Engineer: The target is an HTH tetR-type domain-containing protein from Actinomycetes: MSDPHRPRKRTASAGETPRRRRGPVPTHSRDDIAVAAITLTDNEGLAGLSMRAVAAALGTGAASLYRYVASRDELLALMTDHVMRELRPYPAGHDQWLDAMVEMSRRQLQLYRRHSWLVDVTQQSPALGPEALAWLDHCLQVLEPVTASGRAKFEAIAMATGVTTLFARSELASQPALPPIDSHAYPHVARAISADATPAPTDRDLFEDALRSLLVGLLS

The starting design is a 67-residue minibinder: MLENMSLSELMDAFIEALRRLIRLKKKEKENGSSEEIRKEIEEVEKELGKYMRGFNNKFIDRLLKIL

Here is the predicted structure of the unmutated complex.
């Protein structure tokens, strides 16, 4: 006796499911699960993320969640794609593709600041969902005036994302102050960090400068 | 396995996976959804994520090792 609890998933058990009537309306959607998981992970990091922890946050059992999300990897993909909705509405009104791409990357950096676990999901390689594909498609729309191959445009977008991730990761890492540099062993390092050789970058936006240089170099 | 792929190989794999996804989505629209097509789409979406993140990770790791 098959009792699949969907068209195909209701596996039948003899009358043991008299509650299958109009079983309770599902308490949670995939969006509800994503939001609970994002909130948990924003507060506790990826180490605190588990199906059990998400189920506890929703006031339900872990077995119930597996009907909607089959694995931790699928949960990470769902969370990642959900937070990417925050990049909408995508930038408009730029006359220059370069300005638009920098703004797209700046928004991506701000997304990483809001959800720091994004810089760590690379070790788990979640599936690329509809929002990530929409982001990519919009980047390609921004690059439409650029006379370069589609491959070059994909590479530029990927490398811009890499630089953005690098900056986000650097902001999260605490760096101890450099010890005094032995100028006899490392004279060029010592010179480079002296006040006379390193002007104070009061108005410089290194993130933006790096991205502009990268994108011009890759796409020109 | 990703550790052995060059940045160029990772991008090639990503673009090929994207081409597969486009073909599968067109097939689903023309012929209707099936369990086999949905499973293939899910697998390709996982491959797309894997190759894109593999590319980004290798790029970032190379930059960090230069420093």
């Amino acid at each position: 006796m098959s009792d699949p609890h969907r068209p195909r998933k209701r596996t039948a058990s003899a009358g043991e499911t008299p509650r299958r009537r109009r079983g309770p309306v599902p308490t949670h959607s995939r969006d509800d699960i994503a939001v609970a998981a994002i909130t948990l992970t924003d507060n506790e990091g990826l180490a605190g993320l588990s199906m059990r922890a998400v189920a506890a946050a929703l006031g339900t059992g872990a077995a119930s969640l597996y009907r909607y999300v089959a694995s931790r990897d699928e949960l990470l993909a769902l969370m990642t794609d959900h937070v990417m909705r925050e990049l909408r509405p995508y930038p408009a009104g730029h006359d220059q593709w370069l300005d638009a791409m920098v703004e797209m990357s700046r928004r991506q950096l701000q997304l990483y600041r809001r959800h720091s676990w994004l810089v760590d999901v690379t070790q788990q390689s979640p599936a690329l969902g509809p929002e990530a594909l929409a982001w990519l498609d919009h980047c390609l729309q921004v690059l439409e005036p650029v006379t370069a191959s589609g491959r070059a445009k994909f590479e530029a977008i990927a490398m811009a994302t890499g630089v953005t991730t690098l900056f986000a990761r650097s902001e999260l890492a605490s760096q101890p102050a450099l010890p005094p540099i032995d100028s006899h062993a490392y004279p060029h390092v010592a010179r480079a960090i002296s006040a006379d050789a390193t002007p104070a970058p009061t108005d410089r936006d290194l993130f933006e400068d790096a991205l502009r240089s990268l994108l011009v170099g890759l796409l020109s | 396995m990703l550790e052995n792929m060059s940045l160029s190989e990772l991008m090639d794999a990503f673009i090929e996976a994207l081409r597969r996804l486009i073909r599968l989505k067109k097939k689903e629209k023309e012929n209707g959804s099936s369990e086999e097509i949905r499973k293939e789409i899910e697998e390709v979406e996982k491959e797309l994520g894997k190759y894109m993140r593999g590319f980004n990770n290798k790029f970032i790791d190379r930059l960090l090792k230069i420093l």

Analyst: All structures and binding effects here are computed rather than measured, so they may be mistaken.

Engineer: D12, in the binder's first helix, forms a salt bridge with target R151. Does D12->I weaken or strengthen binding?

Analyst: It weakens predicted binding, and the candidate has no reliable placement on the target. Isoleucine cannot pair with arginine's positive charge, so the lost salt bridge is the likely cause. The starting design remains the current lead.

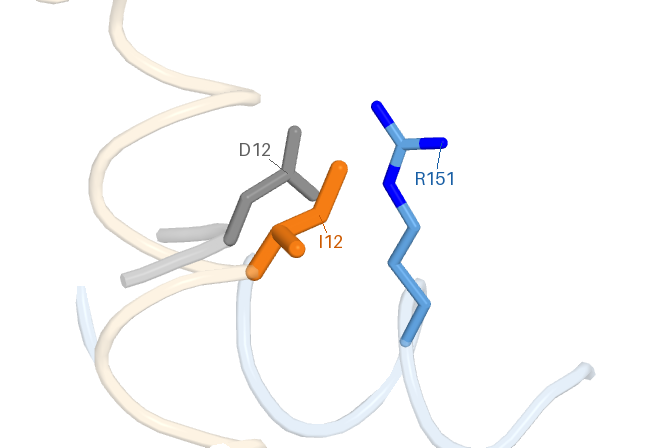
D12->I beside target R151, with the old side chain in gray, the new one in orange and the target in blue. The close-ups each come from a single predicted structure, whose polar contacts are dashed; only those that persist from model to model count as bonds in the text.

Engineer: Binder S8 hydrogen-bonds to target R151, while I60, in the binder's second helix, rests against target G162 and T165. Do S8->E and I60->A together leave affinity intact?

Analyst: No, predicted affinity drops, and neither is kept. The binding arrangement becomes uncertain. Glutamate may disrupt serine's hydrogen bonding, or alanine may be too small to cover its patch, but the two effects can't be separated.

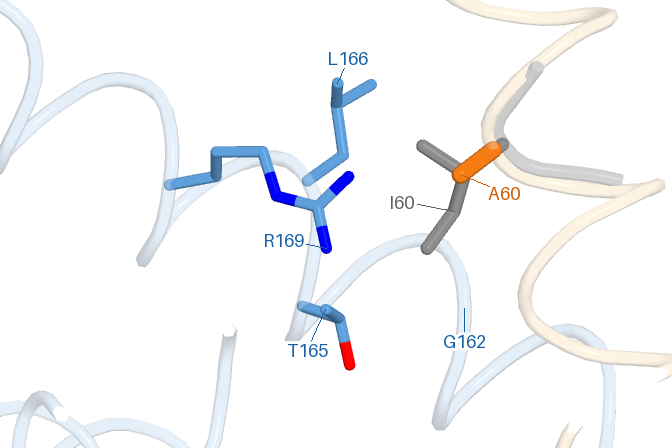
I60->A, overlaid on the earlier design's pose, with target G162, T165, L166 and R169.

Engineer: F55, in the second helix, lies against target A158 and M159. Verdict on F55->T?

Analyst: Detrimental in the prediction, so F55 stays. No convincing complex emerges. A small, polar threonine probably cannot cover this nonpolar surface as the ring does.

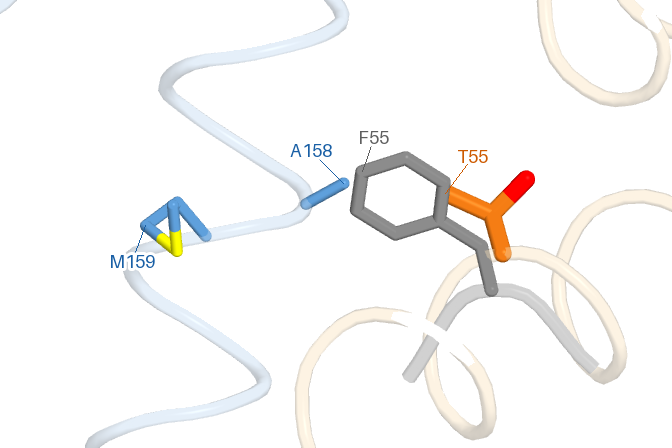
F55->T with target A158 and M159.

Engineer: One turn earlier, binder M52 also touches target A158. How would M52->F change engagement with the target?

Analyst: It strengthens modelled engagement, and this candidate becomes the current lead. The ring reaches target L128 as well as A158, which suggests it fills the space between a target loop and helix better. Nearby, binder L48 meets target L133, binder N56 meets target T161, and binder R53 hydrogen-bonds to the backbone of target P126. In exchange, binder F14 leaves target L128 and binder N57 leaves target T122.

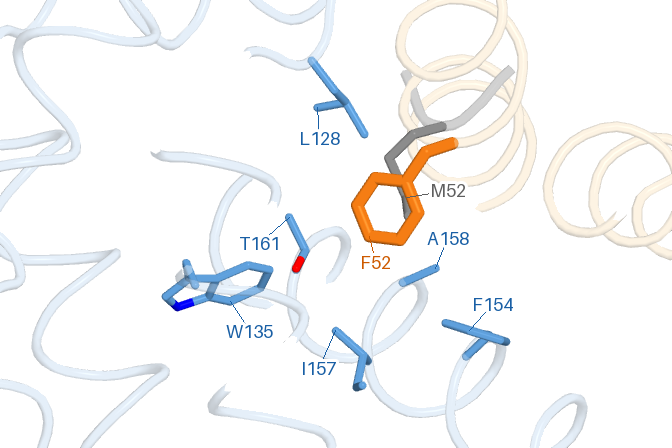
M52->F among target L128, W135, F154, I157, A158 and T161.

Engineer: With binder N56 now against target T161, is N56->S likely to be harmful to binding?

Analyst: No, it is predicted to help, and it joins the current lead. Serine hydrogen-bonds to the backbone of target A158; its short side chain probably suits the close approach of the helices. Binder R53 adds a hydrogen bond to the backbone of target A127, binder I60 trades target T165 for L166, and binder F59 loses touch with target V163.

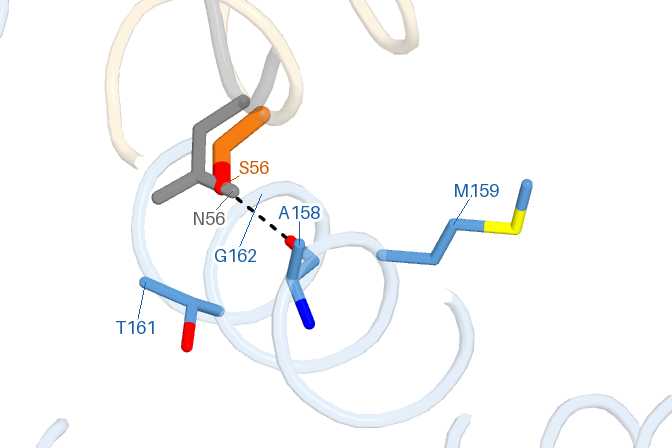
N56->S with target A158, M159, T161 and G162.

Engineer: E45, in the second helix, leans on target L128, and their backbones share a hydrogen bond. Does E45->Y weaken or strengthen binding?

Analyst: Neither; predicted binding is steady, so E45 stays. Tyrosine keeps the backbone bond and lies against target P130 and L133, while binder R53 loses contact with target L128. The backbone bond needs no particular side chain, which may explain the tolerance.

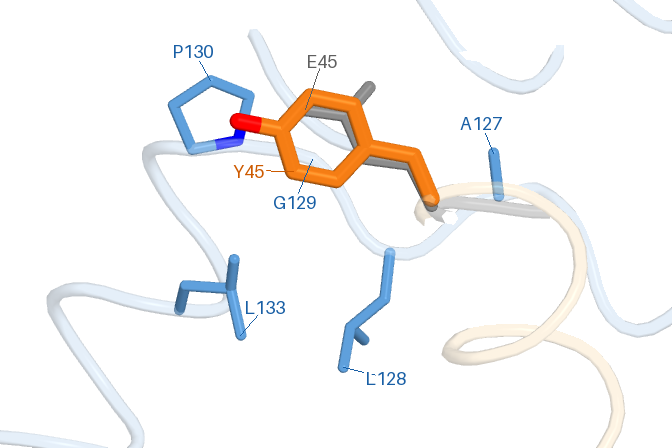
E45->Y with target A127, L128, G129, P130 and L133.

Engineer: Farther along that helix, F59 sits against target M159. Does F59->H leave affinity intact?

Analyst: No, computed affinity drops sharply, and the mutation is discarded. Histidine finds no lasting contact. Although binder F52 picks up target T161, binder L48 loses target L133, and binder R53 loses its hydrogen bonds to the target loop. Methionine likely needs a more hydrophobic partner than this smaller, polar ring.

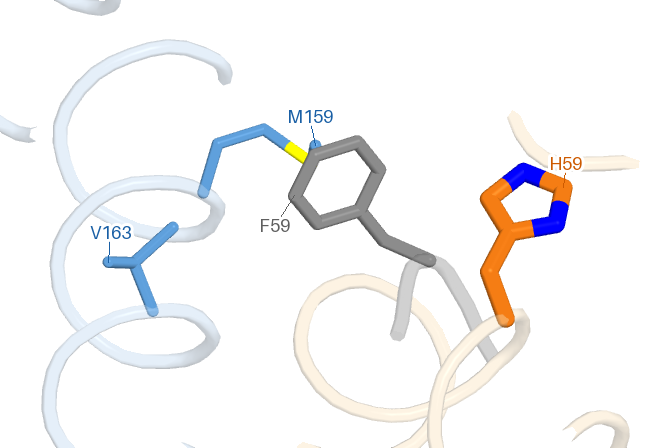
F59->H with target M159 and V163.

Engineer: G49, in the second helix, only grazes the target loop from S125 to L128. Verdict on G49->Q?

Analyst: Strongly detrimental, as predicted binding goes, so glycine stays. The candidate has no dependable bound position. My inference is that glycine leaves room for the loop, and a glutamine side chain crowds it.

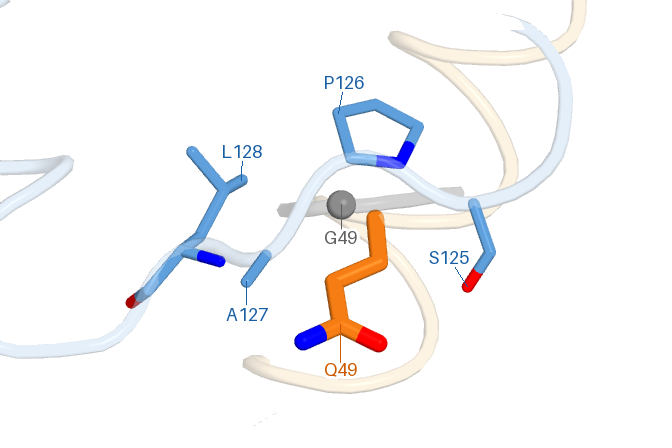
G49->Q beside target S125, P126, A127 and L128.

Engineer: N31, in the first helix, has no consistent contact with the target. How would N31->E change engagement?

Analyst: It leaves expected engagement unchanged and isn't carried forward. Glutamate finds no partner either, presumably because this position is too far from the target.

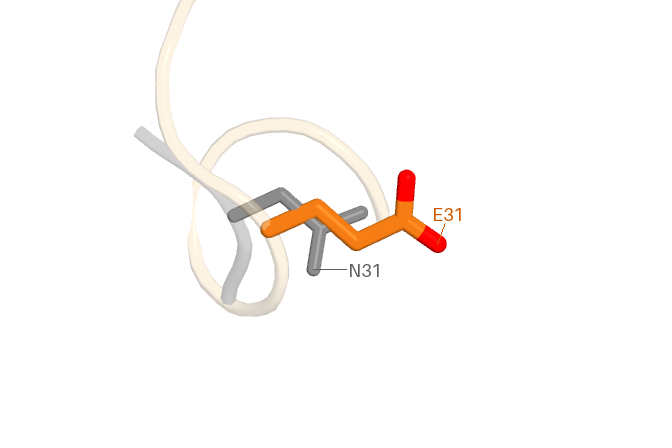
N31->E, with no target residue near enough to be drawn.

Engineer: I15, in the same helix, nestles against target R151 and F154. Is I15->W likely to be harmful?

Analyst: Yes, it is predicted to be very harmful, so I15 stays. Tryptophan still meets target F154 but touches G150 in place of R151, and binder F14 loses target L136. The bulky ring probably disturbs how the first helix seats.

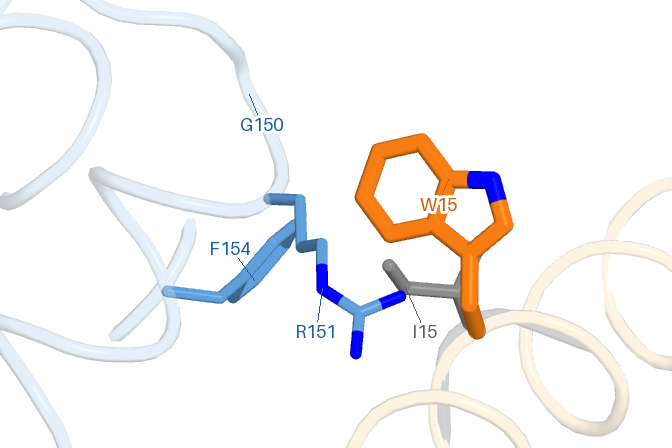
I15->W with target G150, R151 and F154.

Engineer: Binder I60 now touches target G162 and L166. Does I60->V weaken or strengthen binding?

Analyst: It strengthens predicted binding and enters the current lead. Valine keeps the contact with target G162, and binder N57 gains one with target Q123. A compact, branched side chain may fit more comfortably over the glycine. Smaller isn't necessarily better, since the earlier candidate with alanine here fares worse, albeit alongside another mutation.

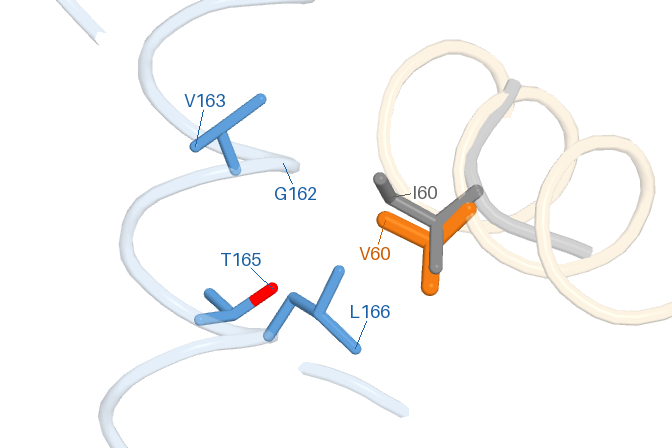
I60->V with target G162, V163, T165 and L166.

Engineer: L21, in the first helix, just brushes target L133. Binder R53 lies along target S125, P126 and L128 and hydrogen-bonds to that loop's backbone at P126 and A127. Do L21->Y and R53->Y together leave affinity intact?

Analyst: Predicted affinity actually increases, and both join the current lead. Binder Y21 settles against target L133, while binder Y53 covers target T122, P126 and L128 without arginine's hydrogen bonds. Binder F52 gains target T161 and loses L136. Aromatic packing may outweigh the lost bonds, but neither mutation can be credited alone.

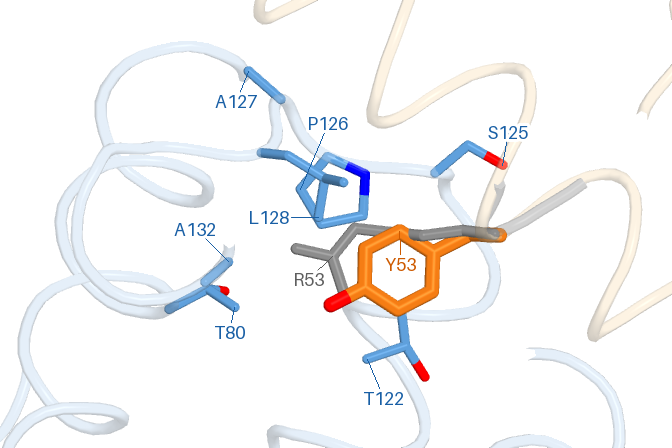
R53->Y with nearby target residues, including T122, S125, P126, A127 and L128.

Engineer: L48, in the second helix, contacts target L128 and L133. Verdict on L48->P?

Analyst: Severely detrimental in the model, so L48 stays. Proline hardly reaches target L128, binder E45 loses both its backbone bond and its packing there, and binder F14 loses target L136. Proline lacks the backbone NH that a helix relies on, so it probably distorts this stretch as well as removing leucine's hydrophobic surface.

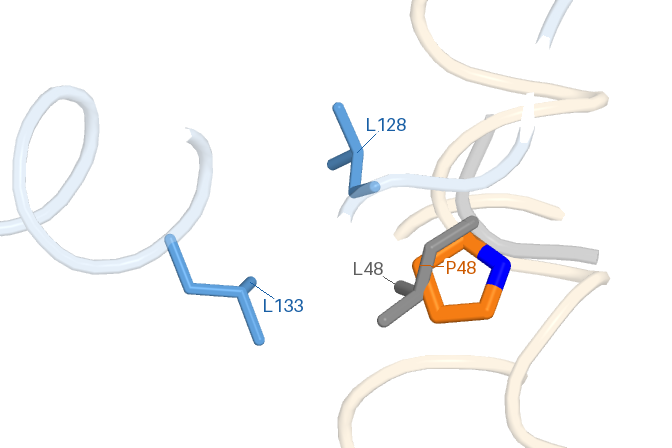
L48->P with target L128 and L133.

Engineer: In the current lead, E45 still touches target L128 and bonds to its backbone. How would E45->Y change engagement in this newer setting?

Analyst: Computed engagement is again about the same, and E45 is retained. Tyrosine preserves the backbone bond and spreads over target L128, G129, P130 and L133. The broader contact brings no clear gain, and the contacts alone don't say why.

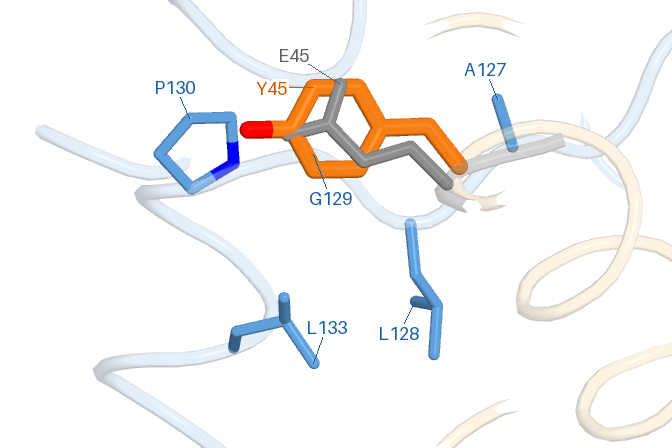
E45->Y beside target A127, L128, G129, P130 and L133.

Engineer: Binder Y53 covers target T122, P126 and L128. Is Y53->D likely to be harmful?

Analyst: Yes, the predicted loss is large, so Y53 stays. Aspartate touches only target S125, and binder E45 and F52 both stop packing against target L128. Arginine and tyrosine each have the length to lie along this loop; a short, negatively charged side chain likely covers it poorly.

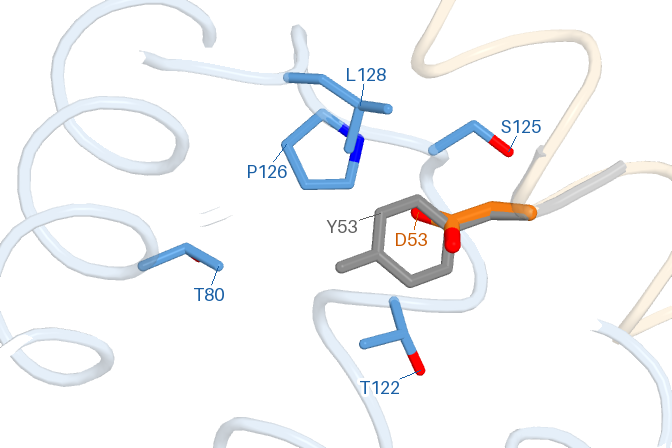
Y53->D with target T80, T122, S125, P126 and L128.

Engineer: D61, late in the second helix, has no regular partner on the target. Does D61->K weaken or strengthen binding?

Analyst: Neither; modelled binding holds steady, and the current lead is unchanged. Lysine makes no persistent contact either, so the charge here seems to matter little.

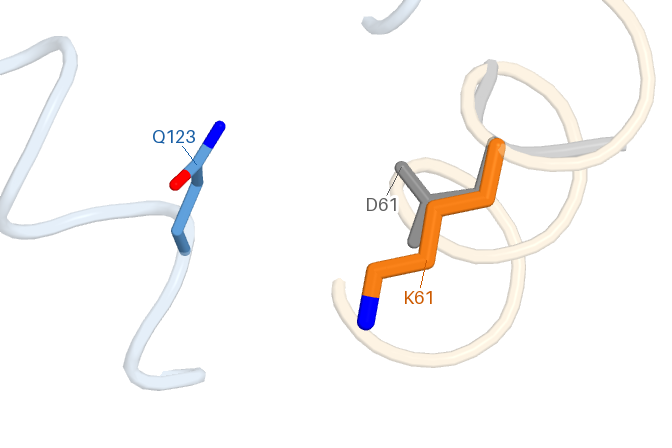
D61->K near target Q123.

Engineer: M11, in the first helix, fits against target R151, F154 and E155. Does M11->Q leave affinity intact?

Analyst: No, expected affinity drops, so M11 stays. Glutamine still touches target R151 and E155 and adds a hydrogen bond to the R151 backbone, but it loses F154. The new bond apparently doesn't repay the loss of hydrophobic contact with that ring.

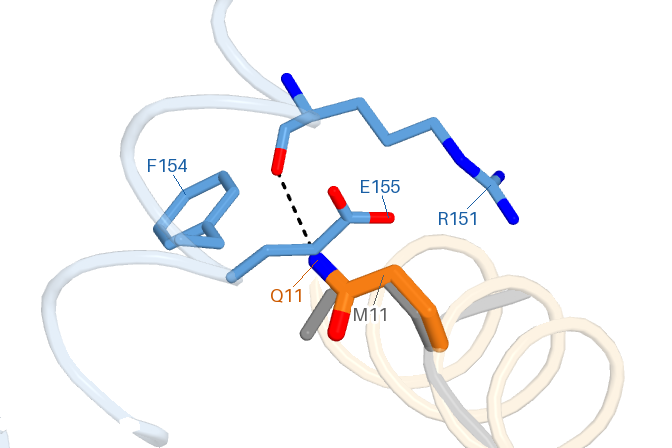
M11->Q with target R151, F154 and E155.

Engineer: Which design comes out best overall?

Analyst: The one carrying L21->Y, M52->F, R53->Y, N56->S and I60->V. It is predicted to bind far better than the start, with a confidently modelled interface. Its sequence is: MLENMSLSELMDAFIEALRRYIRLKKKEKENGSSEEIRKEIEEVEKELGKYFYGFSNKFVDRLLKIL

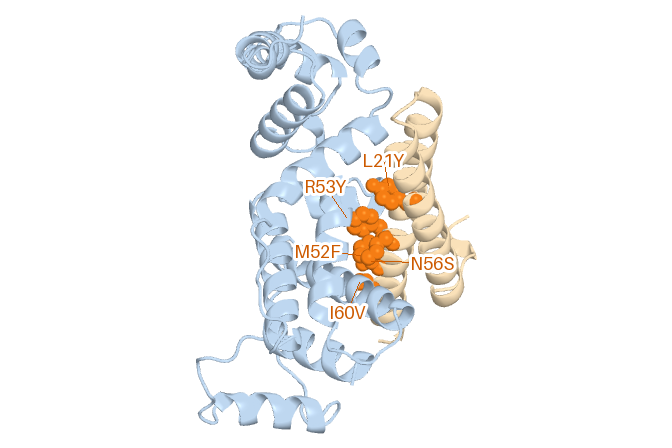
The whole final complex, with the target in pale blue, the binder in pale orange and the side chains that differ from the start as orange spheres.

Engineer: What does this target want from a binder?

Analyst: The predictions favor two helices presenting a mostly hydrophobic face with a few polar anchors. On the first, binder S8 and D12 hold target R151 through hydrogen bonds and a salt bridge. Nonpolar M11, F14, I15 and L18 on the binder gather around target F154, and binder Y21 reaches target L133.

On the second helix, they favor a backbone bond from position 45 to target L128, leucine at 48, glycine at 49 to leave room, and a large side chain such as tyrosine at 53 along the target loop. Phenylalanines at 52, 55 and 59 cover the target helix around A158 and M159. Near target G162, compact residues do well: serine at 56 bonds to the target backbone at A158 and G162 in the final model, and valine at 60 touches target G162 and L166.

The predictions argue against removing the negative charge at 12, placing polar residues at 11, 55 or 59, crowding 15 or 49, and putting proline at 48 or aspartate at 53. The side-chain changes at 31, 45 and 61 make little predicted difference.